# Fitting a minibinder to cofilin

How does a small helical protein grip a surface that is only partly oily? This site on cofilin, an actin-binding protein, here from Ajellomycetaceae fungi, mixes hydrophobic side chains with threonines, which offer both a methyl group and a hydroxyl. A binder must cover the carbon without stranding the polar groups.

The target sequence: MNATNDLRFKDLKYIIFKISDDKTQIVVEDSSKDTDYEAFRTKLVEAKDSKGKPAPRYALYDGEFDLGSEGIRKKIIFISWVPSDTPTFSSMIYATTRETLKNALNPHVSIHADDKDELEWKTLKEASVKK

The starting binder, 89 residues long: NSSSSLSEEEIRELLRDLLEEMEAIERELEKDPDDEDARMVRGFIRLLKKLIEFEIENGLLTKEVIDYLMSYAKRGYRWYLERKRARQQ

A model of the two together, with the target as the first chain:
């Protein structure tokens, strides 16, 4: 399974992952070619668990940033979304798994967010094109 | 090279310590086998084992990864203990 390659070769714009309800697997929940970042952000931050409560997710996003005279910069962005009101145990599972998933996916940029304001496009741009 | 001061043998010993701690936690949790929180932490330990296997298979196991996983194994057990105490009074 090479989700980063799927992003590059299948023209996917993003992939959203979750940890399975039994806590034993990382599974793909959604993937899309849709370039509307706000639609993606909404899906991510509105993710729910099986009881309808806000829940964490991971994502890969094909970030494309126009730097004017410097051209277009493309970055694979890994996002760890763990809402601030996530129960302690679920937050712990997602924090632990994050490092292994980053190693597997080998993204250019990693963002950990517990508030939807941390996932504004400007924030992604600053993380992706800042040294 | 300061980042390569640990030998493969030293990494294996740290891994053994982690696996032994995880087994000790599992043994304690088995004393309360019907408790939902205990079952959740046992599931988390199974996930940690899968993460360890992935790191080994890909040559990515480092002291930092082992320390990180050890910390979370202990936090998982502590979470269980805190909830058990709260339920008992």

All structures and changes in binding here come from computation, not measurement. Each candidate carries substitutions in the binder and is compared with the incumbent, the best design so far.

## The aromatic face of helices 2 and 3

Is F44M/R75P worth synthesizing for tighter binding? No, it is predicted to bind far worse, and cannot be placed reliably on the target. Binder F44, in helix 2, lies across target F89, M92, I93 and T96, while R75, in helix 3, grazes target M92. Methionine gives up a flat ring and proline disrupts helices, so either could be responsible.

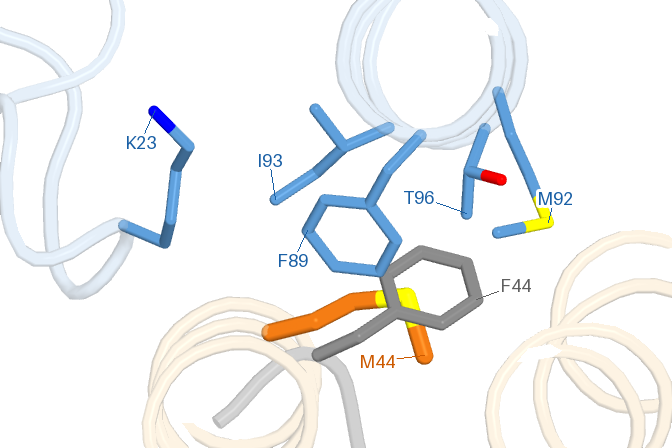
F44M, with the old side chain gray, the new one orange, and target residues including F89, M92, I93 and T96 blue. In every panel, a dashed line is a polar contact in that particular model; the text goes by what most predictions agree on, which may be fewer bonds.

Weaker or stronger: the binder with F54Y/Y72W? Much weaker, the prediction says, with no dependable binding arrangement. Binder F54 rests on target T100 and A104, and Y72 on target M92, A95 and T96. Both substitutions enlarge a side chain already in contact, which may crowd the interface.

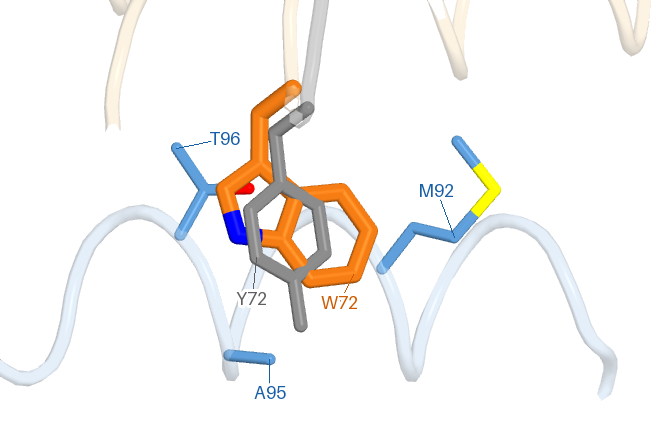
Y72W beside target M92, A95 and T96.

How does G43W/W79Y change binding? It sharply erodes predicted binding, leaving the complex uncertain. Binder G43 sits just within reach of target K23, where tryptophan may not fit. Meanwhile, tyrosine offers a smaller ring to target T88 and F89, which W79 covers.

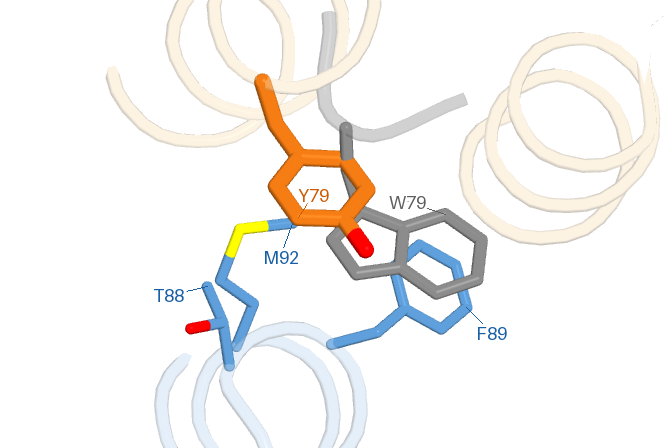
W79Y near target T88, F89 and M92.

Does E23D/M40Q/F54W raise, lower or preserve binding? It raises predicted binding and becomes the incumbent. Binder Q40 keeps methionine's contact with target F89 and now also touches and hydrogen-bonds to target K23. W54 lays a broader ring on target T100 and A104, while D23, in helix 1, makes no lasting contact.

Elsewhere, binder L47 reaches target Q25 and Y68 gains a hydrogen bond to the target's T96 backbone, though E55 and L60 let go of target N103. Q40 and W54 are plausible contributors, but neither is tested alone.

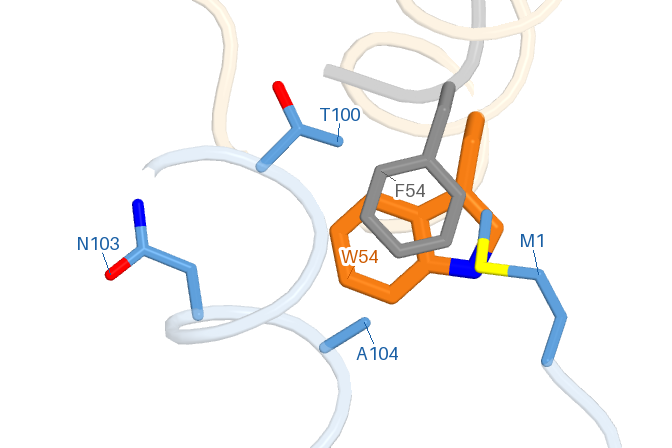
F54W among target M1, T100, N103 and A104.

## Around target F89 and M92

Would Q40K/Y72M/R75K be worth making? No, its computed binding is far worse. Binder K40 still meets target F89 but loses target K23, perhaps because like charges repel. M72 keeps target T96 but gives up M92, which K75 only brushes, as arginine did. Binder Y68 also loses its bond to the target's T96 backbone.

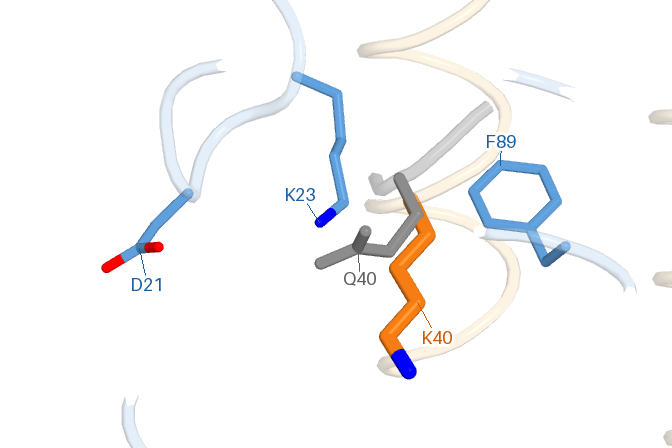
Q40K near target D21, K23 and F89.

Is the binder weaker or stronger with Y72F? Weaker, by prediction. Either ring lies against target M92 and T96, so the contacts do not explain the loss. Since only the hydroxyl is removed, that group presumably helps, perhaps by suiting a partly wet edge.

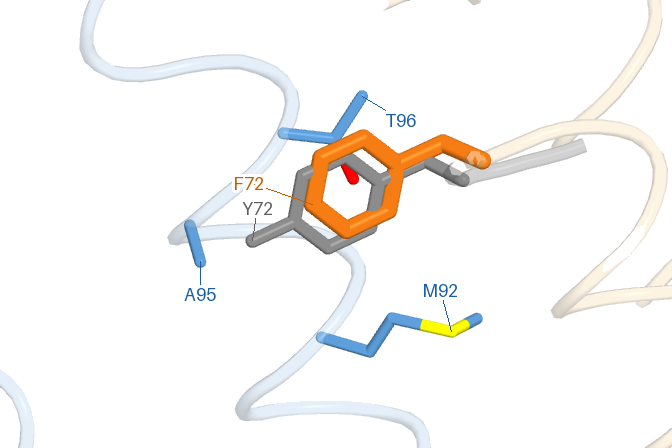
Y72F alongside target M92, A95 and T96.

What does W79I do to binding? It erodes modelled binding severely. Isoleucine still touches target F89, and binder R75 settles onto target M92, but F44 leaves target F89. Hydrogen bonds from binder Q40 to target K23 and from Y68 to the target's T96 backbone also disappear. The broad tryptophan ring seems to steady contacts well beyond its own.

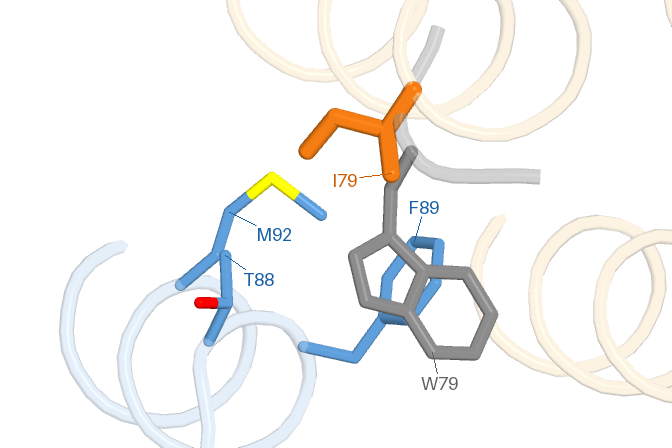
W79I next to target T88, F89 and M92.

## Helix 2 along target T24 and T100

Is binding raised, lowered or preserved by K50Q/L51I/E55L? It is predicted to fall steeply, and no trustworthy complex emerges. In the incumbent, binder K50 hydrogen-bonds to the target's T24 backbone, L51 nestles against target T97 and T100, and E55 hydrogen-bonds to that same T100. Leucine cannot make E55's bond, and isoleucine branches closer to the backbone than L51, so there are several suspects.

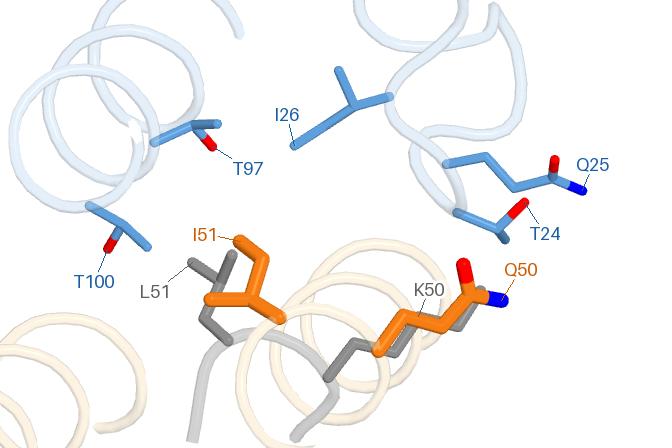
L51I and K50Q with target T24, Q25, I26, T97 and T100.

Does L51Q/W54Y merit synthesis? No, predicted binding is far poorer, and the binder's position is unresolved. Glutamine puts a polar amide where leucine meets target T97 and T100, and tyrosine shrinks the ring over target T100 and A104. Both could weaken the same nonpolar patch.

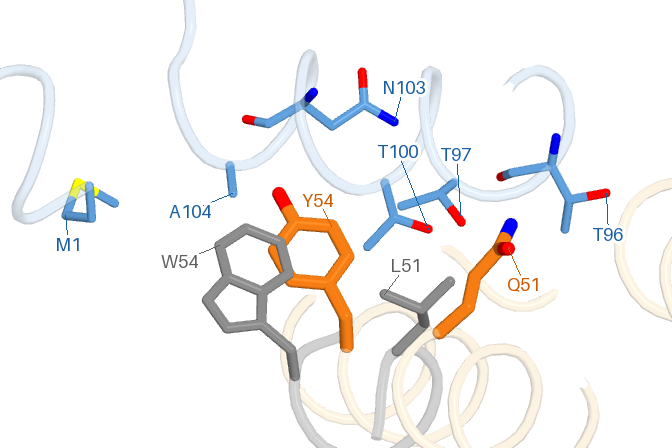
W54Y and L51Q near target T96, T97, T100, N103 and A104.

Weaker or stronger with I11V/K50S/E55Y? Neither: computed binding is about the same, and the incumbent stays. Binder position 11 remains off the interface, and S50 loses lysine's bond to the target's T24 backbone. Y55 keeps the hydrogen bond to target T100 while also leaning on it, and binder L47 gains target T97. Either the K50 bond matters little or the gains offset it.

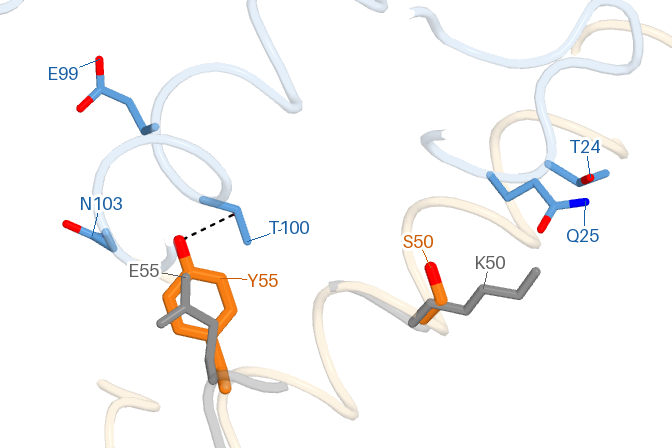
E55Y and K50S with target T24, Q25, E99, T100 and N103.

## The target's threonine-rich helix and its neighbors

How does L69F affect binding? It boosts predicted binding, giving a new incumbent. On binder helix 3, leucine only skims target T96, whereas phenylalanine rests firmly against it. This lone substitution earns the credit, probably because its ring fills a gap beside the threonine.

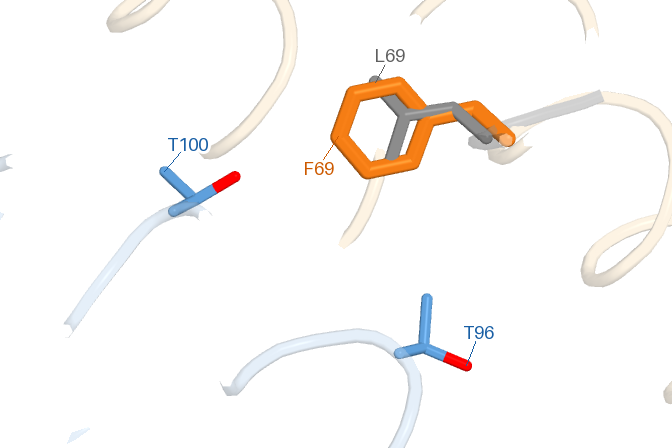
L69F beside target T96 and T100.

Does L60Y/Y72F raise, lower or preserve binding? It lowers it greatly in the model. Binder L60, in a loop, has no stable target contact, and tyrosine there merely grazes target N103. F72 retains target M92 and T96. Y72F was already unfavorable alone, but the contacts leave this larger drop unexplained.

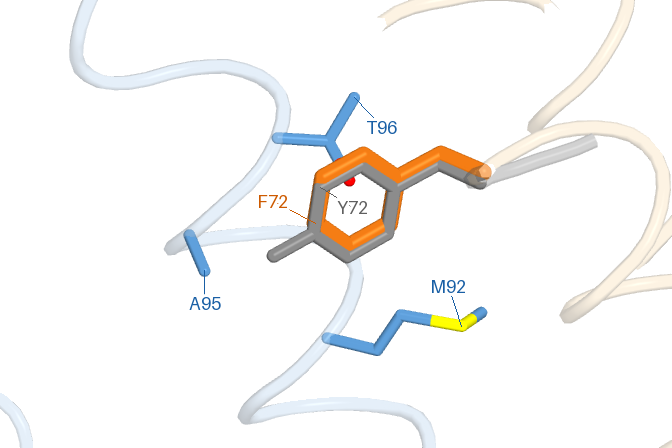
Y72F against target M92, A95 and T96.

Is V41K/W54Y/E55S one to synthesize? No, it is expected to bind far worse, and its docking is uncertain. Lysine brings a charge to where binder V41 touches target F89. Tyrosine replaces a tryptophan now spanning target M1, T100, N103 and A104, and serine may be too short to reach target T100 as E55 does. Tyrosine at 54 again accompanies a large loss, though never by itself.

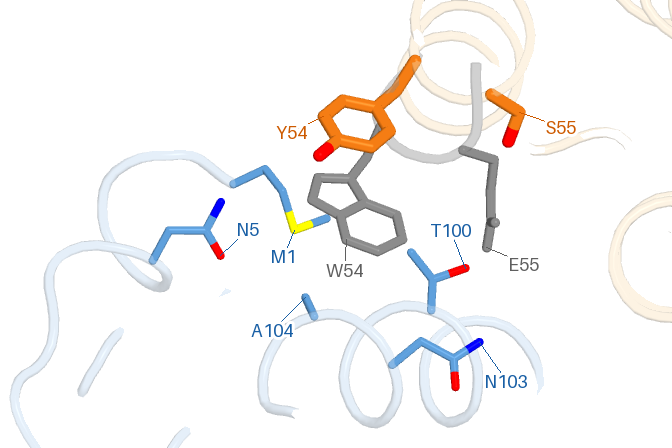
W54Y and E55S, laid onto the earlier design's pose, near target M1, N5, T100, N103 and A104.

Does V41L/L47M/K50R make the binder weaker or stronger? Weaker, as computed. Binder L41 nearly loses target F89, M47 trades target I19, T24 and Q25 for K23, and R50 lacks the bond to the target's T24 backbone. Binder Q40 and R46 also stop resting on target K23 and T24, respectively.

New contacts from binder L48 and L51 to target T96, and a bond from E55 to target N103, apparently fail to compensate. Even conservative substitutions can rearrange an interface.

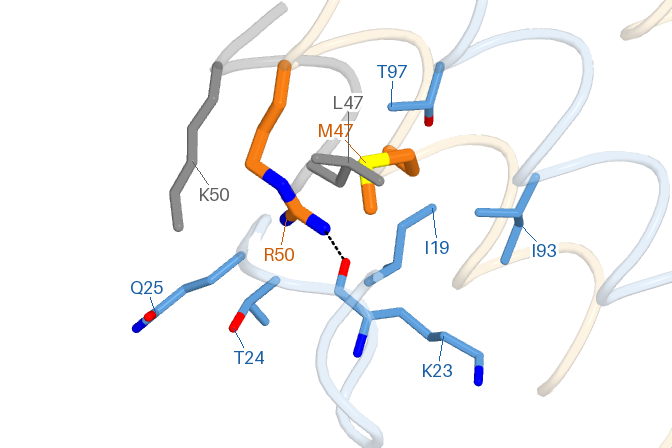
L47M and K50R among target I19, K23, T24, Q25, I93 and T97.

What happens to binding with F44V/Y68F/R75E? Predicted binding erodes badly, with no credible placement on the target. Valine is probably too small to cover target F89, I93 and T96 as binder F44 does. F68 lacks the hydroxyl that bonds to the target backbone at A95 and T96, and E75 reverses a charge near target M92. Their separate effects are unknown.

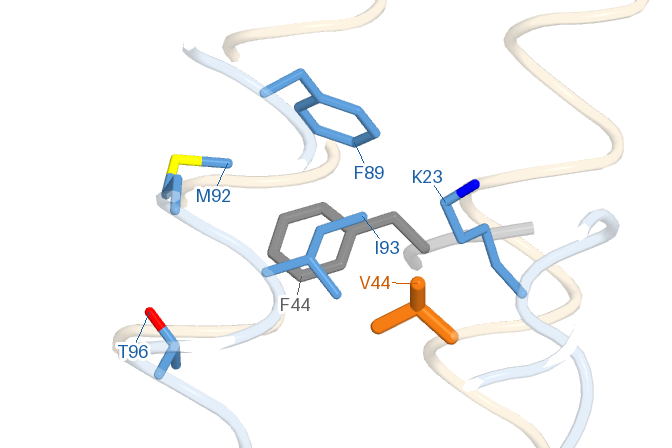
F44V facing target K23, F89, M92, I93 and T96.

## The interface center and the binder's periphery

Does R46K/L48I raise binding, lower it or preserve it? It raises modelled binding and takes over as incumbent. Binder K46 lies on target T24 as arginine did. I48 fits against target T96, which leucine only brushed, and binder R75 closes onto target M92. A snugger fit at T96 is an appealing explanation, although K46 may contribute too.

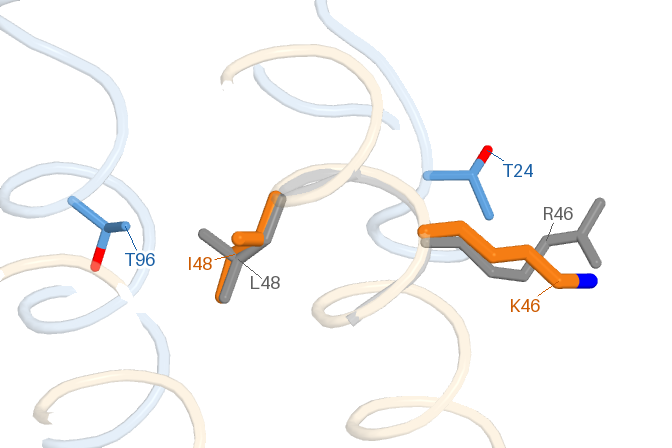
R46K and L48I with target T24 and T96.

Is S2N worth making for a tighter grip? Probably not; predicted binding looks unchanged, so the incumbent stays. Binder position 2 lies in the N-terminal loop, where neither small polar residue holds a contact with the target.

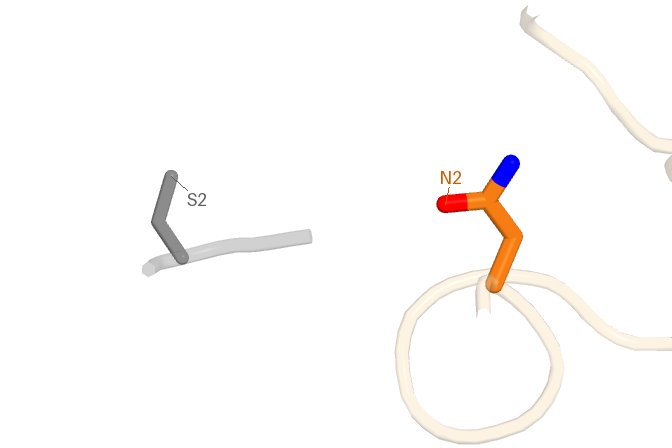
S2N, with the old binder laid onto the new pose and no target residue near enough to draw.

Weaker or stronger: the binder carrying Y68V/F69R? Weaker, according to the prediction. Binder R69 hydrogen-bonds to target T100 and to both the backbone and side chain of T96, and W79 gains target M92. However, V68 loses the bond to the target's A95 backbone, and the close fit of binder positions 48, 68 and 69 around target T96 goes. The new hydrogen bonds seem not to repay those losses.

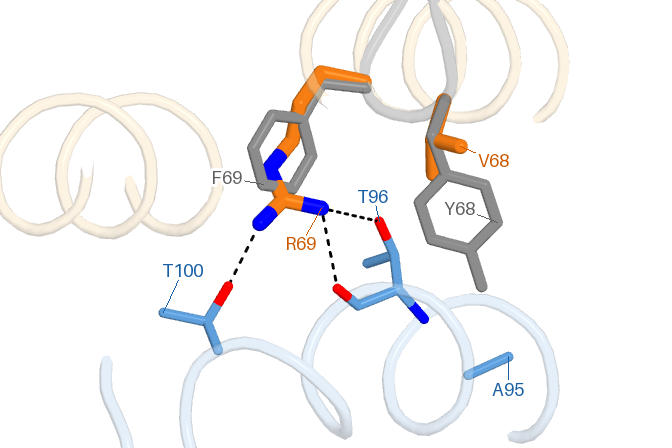
F69R and Y68V beside target A95, T96 and T100.

How does L51N/G76M alter binding? It erodes computed binding heavily, and the complex cannot be modelled with confidence. Asparagine puts a short polar group where binder L51 covers target T96, T97 and T100. Methionine adds bulk where G76 sits close to target F89 and M92, possibly forcing the surfaces apart.

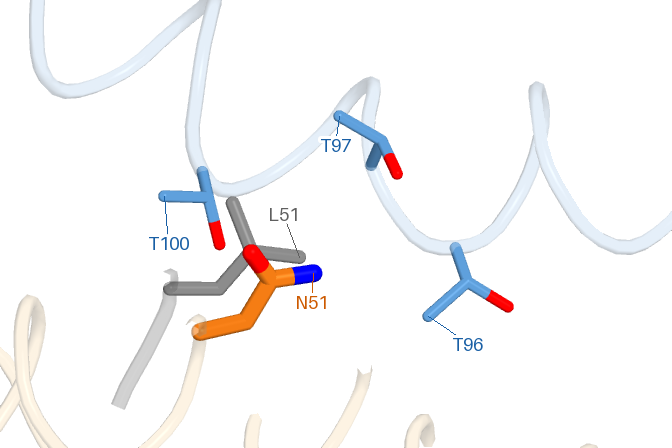
L51N near target T96, T97 and T100.

## The whole interface

The best design carries E23D/M40Q/R46K/L48I/F54W/L69F. It is predicted to bind far better than the starting binder, with a confidently modelled interface.

Its sequence: NSSSSLSEEEIRELLRDLLEEMDAIERELEKDPDDEDARQVRGFIKLIKKLIEWEIENGLLTKEVIDYFMSYAKRGYRWYLERKRARQQ

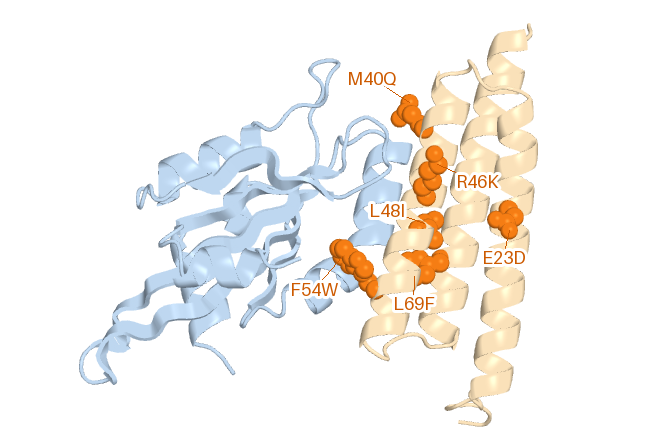
The final complex, with the target pale blue, the binder pale orange, and side chains that differ from the start as orange spheres.

What, then, does this target want? The predictions favor close nonpolar cover over its threonines. Binder F44, I48, L51, Y68, F69 and Y72 surround target T96, and L51 extends to T97 and T100. Among these, the clearest evidence supports phenylalanine over leucine at 69 and tyrosine over phenylalanine at 72.

They also favor broad rings at both ends: binder W79 on target F89, alongside V41 and F44, and W54 over target I26, T100, L101 and A104. Binder Q40, K46 and L47 cover the target's K23–Q25 loop. Hydrogen bonds run from binder Y68 to the target's A95 backbone, from E55 to target T100, and from K50 to the target's T24 backbone, although serine at 50 and tyrosine at 55 are tolerated together.

The predictions argue directly against isoleucine at binder position 79. More tentatively, since these changes came with others, they discourage smaller side chains at 44 or 68, polar ones at 51, tyrosine at 54, lysine at 40 or 41, proline within helix 3, and bulk in place of G43 or G76.